Minibinder variants against FMN reductase RutF

The target was FMN reductase (NADH) RutF.

Target sequence: MRQSFGARPIAYPLPVLVVGTYDHEGKPNAMLASWGGLCSSDPPAIAVSIRSSRYTYRNLMEKREFTVSIPSEGFITEADFFGITSGTDTDKFATTGLTPIRSTLVDAPFVKEFPVVLECRLTQKVDVGSHVLFIGQIMDVKIDESVLDADGKPVLKKINPLGFDVVNSEYYTMGTVTGKAFSSGKKLLK

Starting minibinder sequence: MEKEFTDEELDHKIAYYETRLAAYDEDGEYIRKAKKIKYVKLSEEQQEKLIEARIKYLEENEEYIREIIEKNNISSSSLFLQRLKAERAQ

In silico complex, binder last:
Amino acid sequence: MRQSFGARPIAYPLPVLVVGTYDHEGKPNAMLASWGGLCSSDPPAIAVSIRSSRYTYRNLMEKREFTVSIPSEGFITEADFFGITSGTDTDKFATTGLTPIRSTLVDAPFVKEFPVVLECRLTQKVDVGSHVLFIGQIMDVKIDESVLDADGKPVLKKINPLGFDVVNSEYYTMGTVTGKAFSSGKKLLK
Amino acid sequence: MEKEFTDEELDHKIAYYETRLAAYDEDGEYIRKAKKIKYVKLSEEQQEKLIEARIKYLEENEEYIREIIEKNNISSSSLFLQRLKAERAQ
């Protein structure tokens, strides 16, 4: 028997993403966002849903370029701090000790210590209600060499990203490999 | 004569980028002295026009910009700043 939870924003799994933007004063800012993900392969695009009350919302409305970084588990405290604080009153990079890097391709900062960064150009905004869905074309993906294998391929276990449980307000890590995509389902072809 | 911005607008936009680029070292890392930089602020209308001009420049020159960034280890913002300075010198 299923229990109804009503019309609530409950979905699994949710990622942990960190959105990098410059503000009015040119100061780098970072904000944790979990309501996002890839939304197109051609052009490659990522979407992030952001409350209009957030500092990053204002920055995106004005600047139209941003980054999305993927923190590793070891930075859970710093990533959470980016989500619970506002850039209006806090130098988030000084407090966390993390290093803002200026992207060469887009006019936005990213977090040096996070192993994956997507450099994005805003192409669409969709007003949903309490949130605006920002859709950015991914202009490049840069991945730290320490999380690549010998063939230069990214290794999810080395990236060690976080997931978010919106119901319990908890972070979790990824599990282990349990099957091969585009292959495991072929067992059912007869 | 086919300038996109007036000389006064160009001076403000050039200062806007110069102050923001000065916040980072040659490896793109934010420097502690950046707290002392007085960042130039543009009006909402001027910032909108600047961003539109920047995006147009990036879109029209994407392959060239990517090549120059890789070859010379400079940012697209530095390239756009050079374009603004060239227009100002007309």

All complexes described here were computed, and the binding outcomes drawn from them are predictions rather than measurements.

1. A34P/Q47L/S75D made the modelled interaction much weaker than that of the starting design. Originally, the binder's loop residue S75 had rested against target T104, Q47 in helix 2 had grazed target E62 and K63, and loop residue A34 had lacked a steady partner. The variant could not be placed reliably, so no single change could be blamed. The starting design remained the current lead.

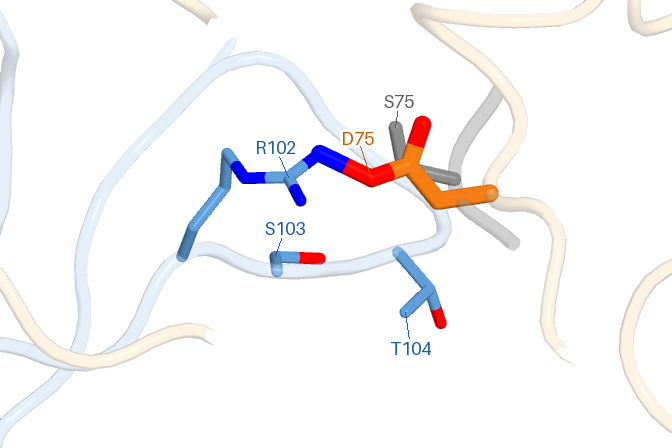
Binder change S75D beside target R102, S103 and T104, with the old side chain gray, the new one orange and target residues blue. Dashes in these pictures mark polar contacts in a single prediction; the text goes by what most predictions agree on, which may be fewer bonds.

2. L58F/S75D came out far ahead in the prediction. In binder helix 2, L58 had leaned on target R121, whereas F58 lay against target L105 and M139, nonpolar partners suited to an aromatic ring. Binder D75 exchanged the serine's contact with target T104 for packing and a salt bridge with target R102. Binder Y16 also gained target H24, E25 and G26, while binder R20 and L21 gave up contacts. Either change could have supplied the benefit, and both were carried forward in the current lead.

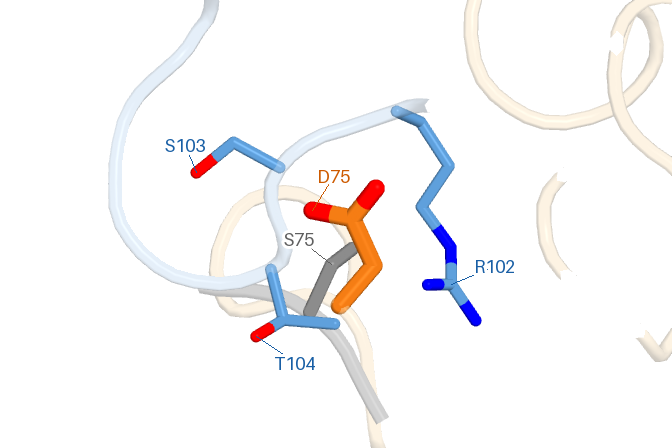
Binder change S75D with target R102, S103 and T104.

3. With E2K/T19S/I51N, predicted affinity was much lower than for the current lead. Binder I51, in helix 2, had packed against target R64; T19, in helix 1, had only brushed target E25; and binder E2 had made no lasting contact. Loss of nonpolar packing at position 51 was a possible cause, but there was no dependable complex in which to check it.

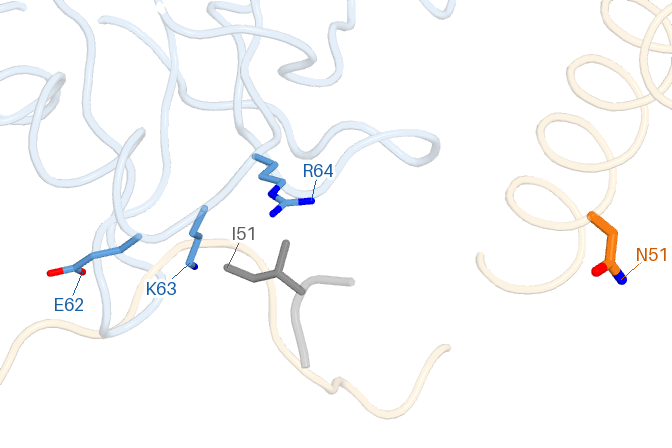
Binder change I51N, overlaid on the earlier pose, with target E62, K63 and R64.

4. A34P/Q47L/S78E was predicted to be strongly deleterious. Binder positions 34 and 78, the latter in helix 3, had no steady partner before or after, and L47 grazed target E62 as glutamine had. Further away, binder Y16 lost its packing on target H24, E25 and G26, while binder R20, L21 and I51 regained contacts seen at the start. This suggested an indirect effect on how helix 1 sat.

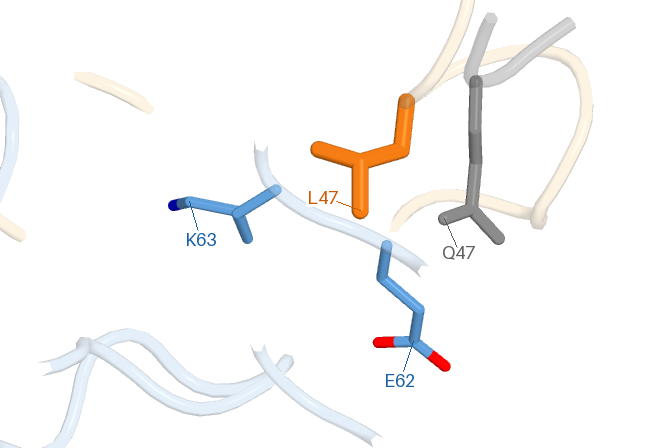
Binder change Q47L near target E62 and K63.

5. The variant E2K/Q47L/I51N fell far behind the current lead in the prediction. Binder L47 packed against target E62, and N51 hydrogen-bonded to that residue's backbone while staying against target R64; binder K2 found no partner. Again, however, binder Y16 left target H24, E25 and G26. The local additions may have been worth less than the packing lost elsewhere.

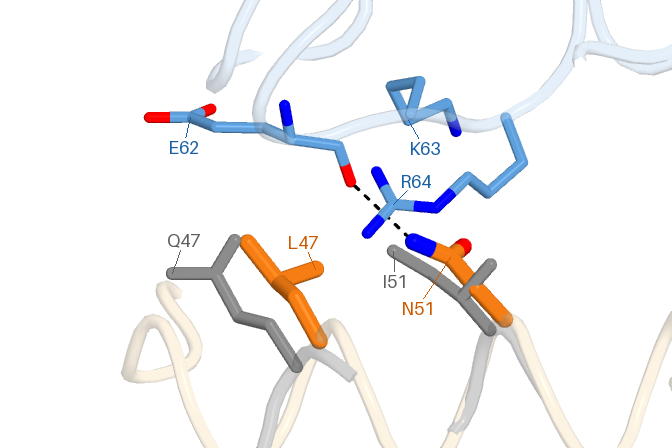
Binder changes I51N and Q47L with target E62, K63 and R64.

6. E52Q/R66K, both in binder helix 2, weakened the modelled interaction. Binder E52 had formed a salt bridge with target R64, which the neutral Q52 scarcely reached. K66 preserved the arginine's packing on target L105 and its hydrogen bond to the backbone of target M139. The missing charge pair was a plausible cause, although other contacts also disappeared, including the hydrogen bond from binder Y16 to target K63.

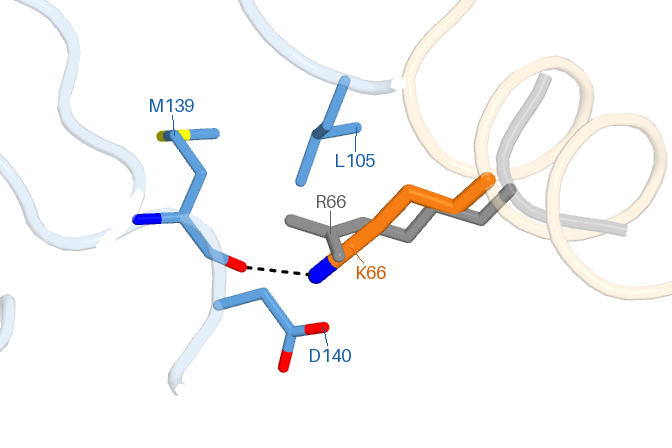
Binder change R66K with target L105, M139 and D140.

7. For D27N/F80Y, predicted affinity dropped sharply. Neither binder D27, in a loop, nor F80, in helix 3, had touched the target consistently, and the variant yielded no trustworthy binding arrangement. The contacts did not explain this result.

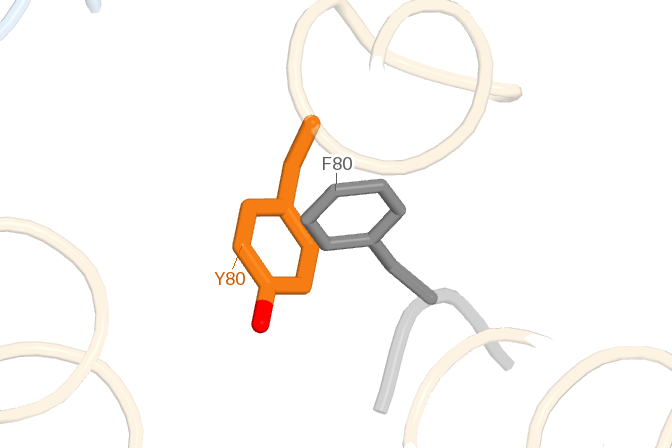
Binder change F80Y, overlaid on the earlier pose, with no target residue near enough to draw.

8. A34P/I37V/I51N left the modelled interaction far weaker. Of the binder residues replaced, only I51 had held a steady contact, with target R64; A34 and I37 were loop residues. Proline restricts the backbone and valine is smaller than isoleucine, so the loop may have changed shape, but the variant's placement was too uncertain to tell.

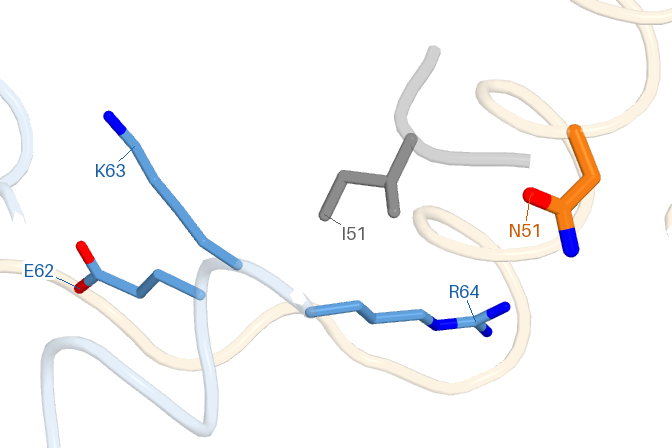
Binder change I51N, superimposed on the earlier pose, beside target E62, K63 and R64.

9. A34P/Q47L came out far behind in the prediction. Binder L47 lay against target E62, and P34 had no stable partner. Binder Y16 once more lost target H24, E25 and G26, while binder R20 returned to that loop and approached the like charge of target K63. Variants 4 and 5 had shown the same Y16 loss and shared Q47L, which cast suspicion on the leucine without isolating it.

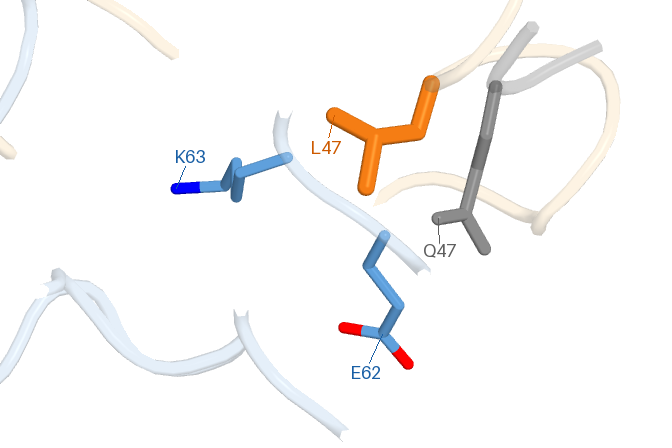
Binder change Q47L beside target E62 and K63.

10. The pair A34P/I51N was predicted to be highly deleterious. It replaced a binder alanine that had no steady contact and the isoleucine that had rested on target R64, and no reliable complex emerged. The I37V change of variant 8 was therefore not needed for a large predicted loss.

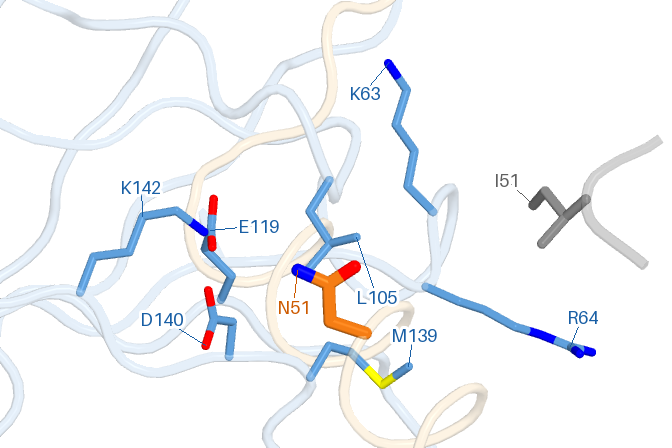
Binder change I51N, overlaid on the earlier pose, with target residues including K63, R64, L105 and M139.

11. R20K/E62D gave much lower predicted affinity. In binder helix 1, K20 kept the arginine's packing on target Y22 and its salt bridge with target D107. In helix 2, binder D62 skimmed target M139 as glutamate had. The losses lay elsewhere: binder F58 left target L105, binder E52 no longer paired with target R64, and binder R32 left target F93. Shorter side chains of the same charge apparently could disturb other parts of the interface.

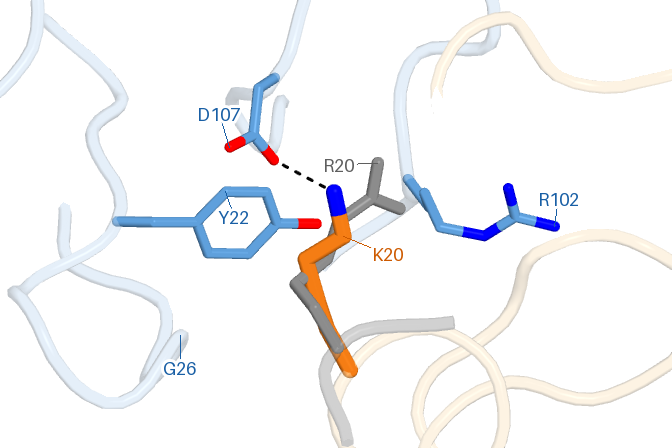
Binder change R20K with target Y22, G26, R102 and D107.

12. With Y16H/R66M, the modelled interaction became much weaker. Binder Y16 had lain across target H24, E25 and G26 and hydrogen-bonded to target K63 and D107, while binder R66 had bonded to the backbone of target M139. Histidine has less reach than tyrosine, and the methionine side chain cannot donate a hydrogen bond. Either deficit could have mattered, but the variant had no well-defined position on the target.

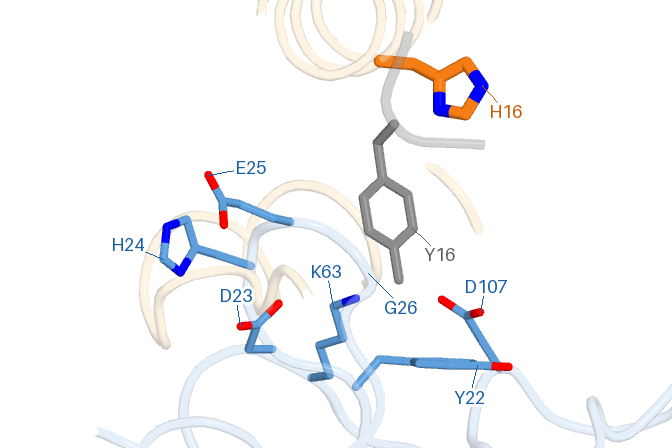
Binder change Y16H, overlaid on the earlier pose, with target residues including H24, E25, G26, K63 and D107.

13. Y16T/K36W finished far behind the current lead in the prediction. Binder K36, in a loop, had lacked a regular partner, whereas Y16 had spanned a broad patch of the target. A short threonine would be unlikely to cover that patch or reach target K63 and D107. Without a credible complex, an effect of the bulky tryptophan could not be excluded.

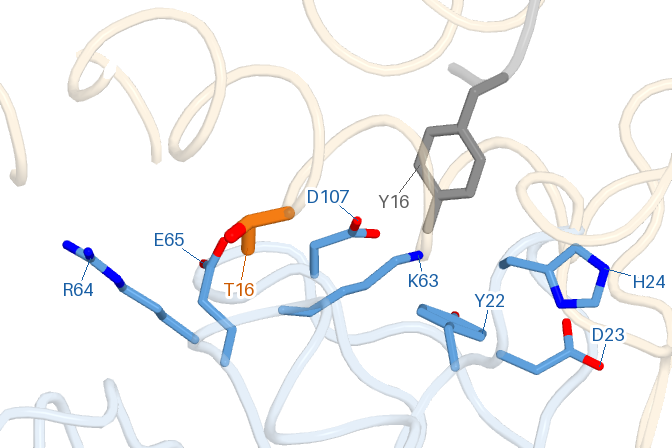
Binder change Y16T, set on the earlier pose, with target residues including Y22, H24, K63 and D107.

14. Predicted affinity for Y24E/Y30F/R54N was far lower. In the binder loop, Y24 had hydrogen-bonded to target Y22 and packed against it, I101 and R102. Binder Y30 had met target P28 and P100, and R54 in helix 2 had formed a salt bridge with target E65. The new contacts could not be established. Phenylalanine could in principle retain Y30's packing and backbone bond, making the lost ring at 24 and lost charge at 54 likelier causes.

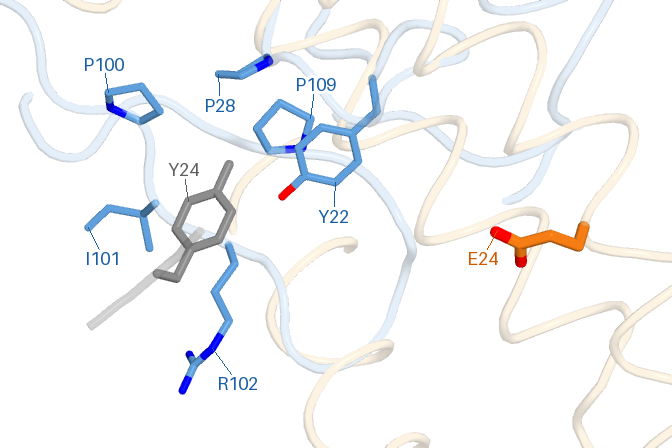
Binder change Y24E, overlaid on the earlier pose, with target residues including Y22, P100, I101 and R102.

15. Y16F/R20E/E59F was predicted to be severely deleterious. It removed the binder hydroxyl that had bonded to target K63 and D107, reversed the charge that had paired with D107, and eliminated the salt bridge from binder E59 to target R121. No dependable arrangement was found, and any of these polar losses could have contributed.

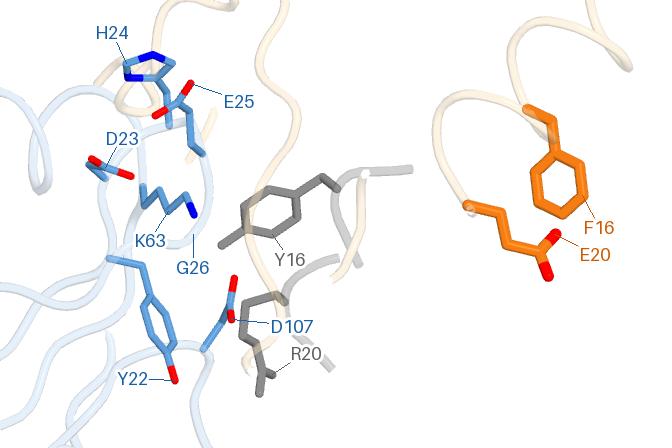
Binder changes Y16F and R20E, overlaid on the earlier pose, with target residues including Y22, H24, K63 and D107.

16. R20F/G28Q/Q47K greatly weakened the modelled interaction. Binder R20 had paired with target D107, G28 had made a backbone hydrogen bond with target R102, and Q47 had grazed target E62. Phenylalanine cannot form a salt bridge, and glutamine may not suit a loop conformation open to glycine. These remained inferences, since the variant's placement was unresolved.

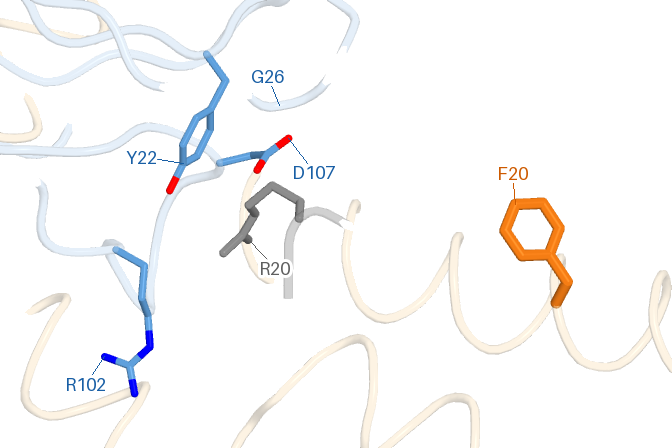
Binder change R20F, superimposed on the earlier pose, with target Y22, G26, R102 and D107.

17. In the prediction, Y16F/E29K came out far behind. Binder loop residue E29 had touched target T99 and I101 and formed a salt bridge with target K112, so lysine there would probably face repulsion. Binder F16 again lacked the hydroxyl for target K63 and D107. No convincing complex resulted, and the two effects could not be separated.

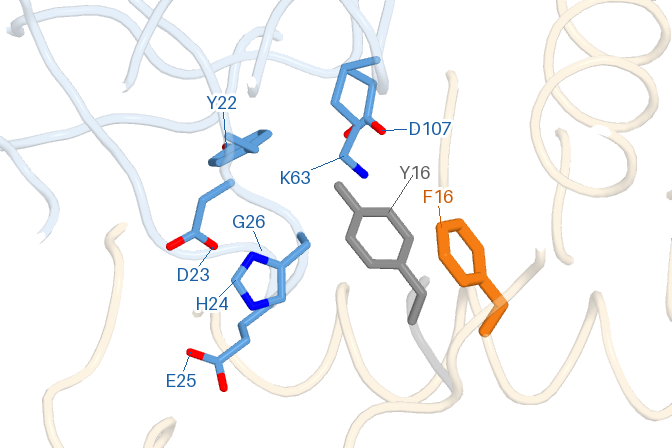
Binder change Y16F with target residues including H24, E25, G26, K63 and D107.

18. A34P/I51N/I74V made the modelled interaction stronger and became the current lead. Binder P34 now packed against target G26 and K27, and N51 added a hydrogen bond to the backbone of target E62 while retaining target R64. Binder Y16 kept its contacts and R20 gained target G26, although binder E52 lost its salt bridge and R32 its packing. Only I74V distinguished this variant from variant 10, so it made the difference in that background. Yet this binder loop residue merely brushed target T104 before and after; its contacts did not explain the reversal.

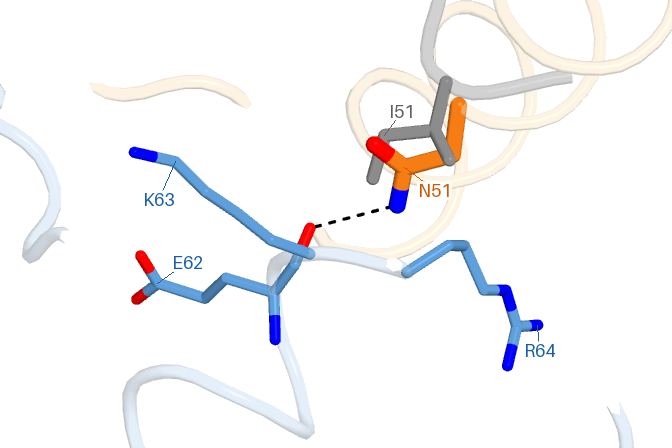
Binder change I51N with target E62, K63 and R64.

The best design overall was variant 18, which carried A34P/I51N/L58F/I74V/S75D. Its interface was modelled with confidence, and its predicted affinity was far higher than that of the starting design.

Final sequence: MEKEFTDEELDHKIAYYETRLAAYDEDGEYIRKPKKIKYVKLSEEQQEKLNEARIKYFEENEEYIREIIEKNNVDSSSLFLQRLKAERAQ

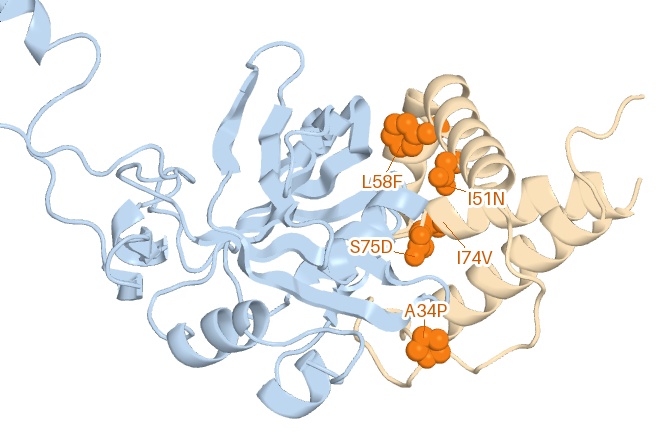
The final complex, with the target pale blue, the binder pale orange and side chains that differ from the start as orange spheres.

For this target, the predictions favored tyrosine at binder position 16, lying over the target's H24–G26 loop and bonding to its K63 and D107. The best design also retained binder Y24 against target Y22 and P100–R102, and binder Y30 against target P28 and P100. Backbone hydrogen bonds joined binder G28, Y30 and S76 to target R102, P100 and T104, respectively. Around target L105 and M139, the favored arrangement combined an aromatic ring at binder 58, a long hydrogen-bond donor at 66 and a nonpolar side chain at 69.

The favored charges were complementary: arginines at binder 20 and 54 for target D107 and E65, and acidic side chains at binder 29, 48, 59 and 75 for target K112, R64, R121 and R102. The large predicted gain came from F58 and D75 together, whereas P34 and N51 came out ahead only in the company of V74.

The predictions disfavored variants that replaced binder Y16 or R20, neutralized or reversed paired charges, or carried Q47L. Because every variant combined changes, these cautions apply more firmly to the combinations than to any single residue.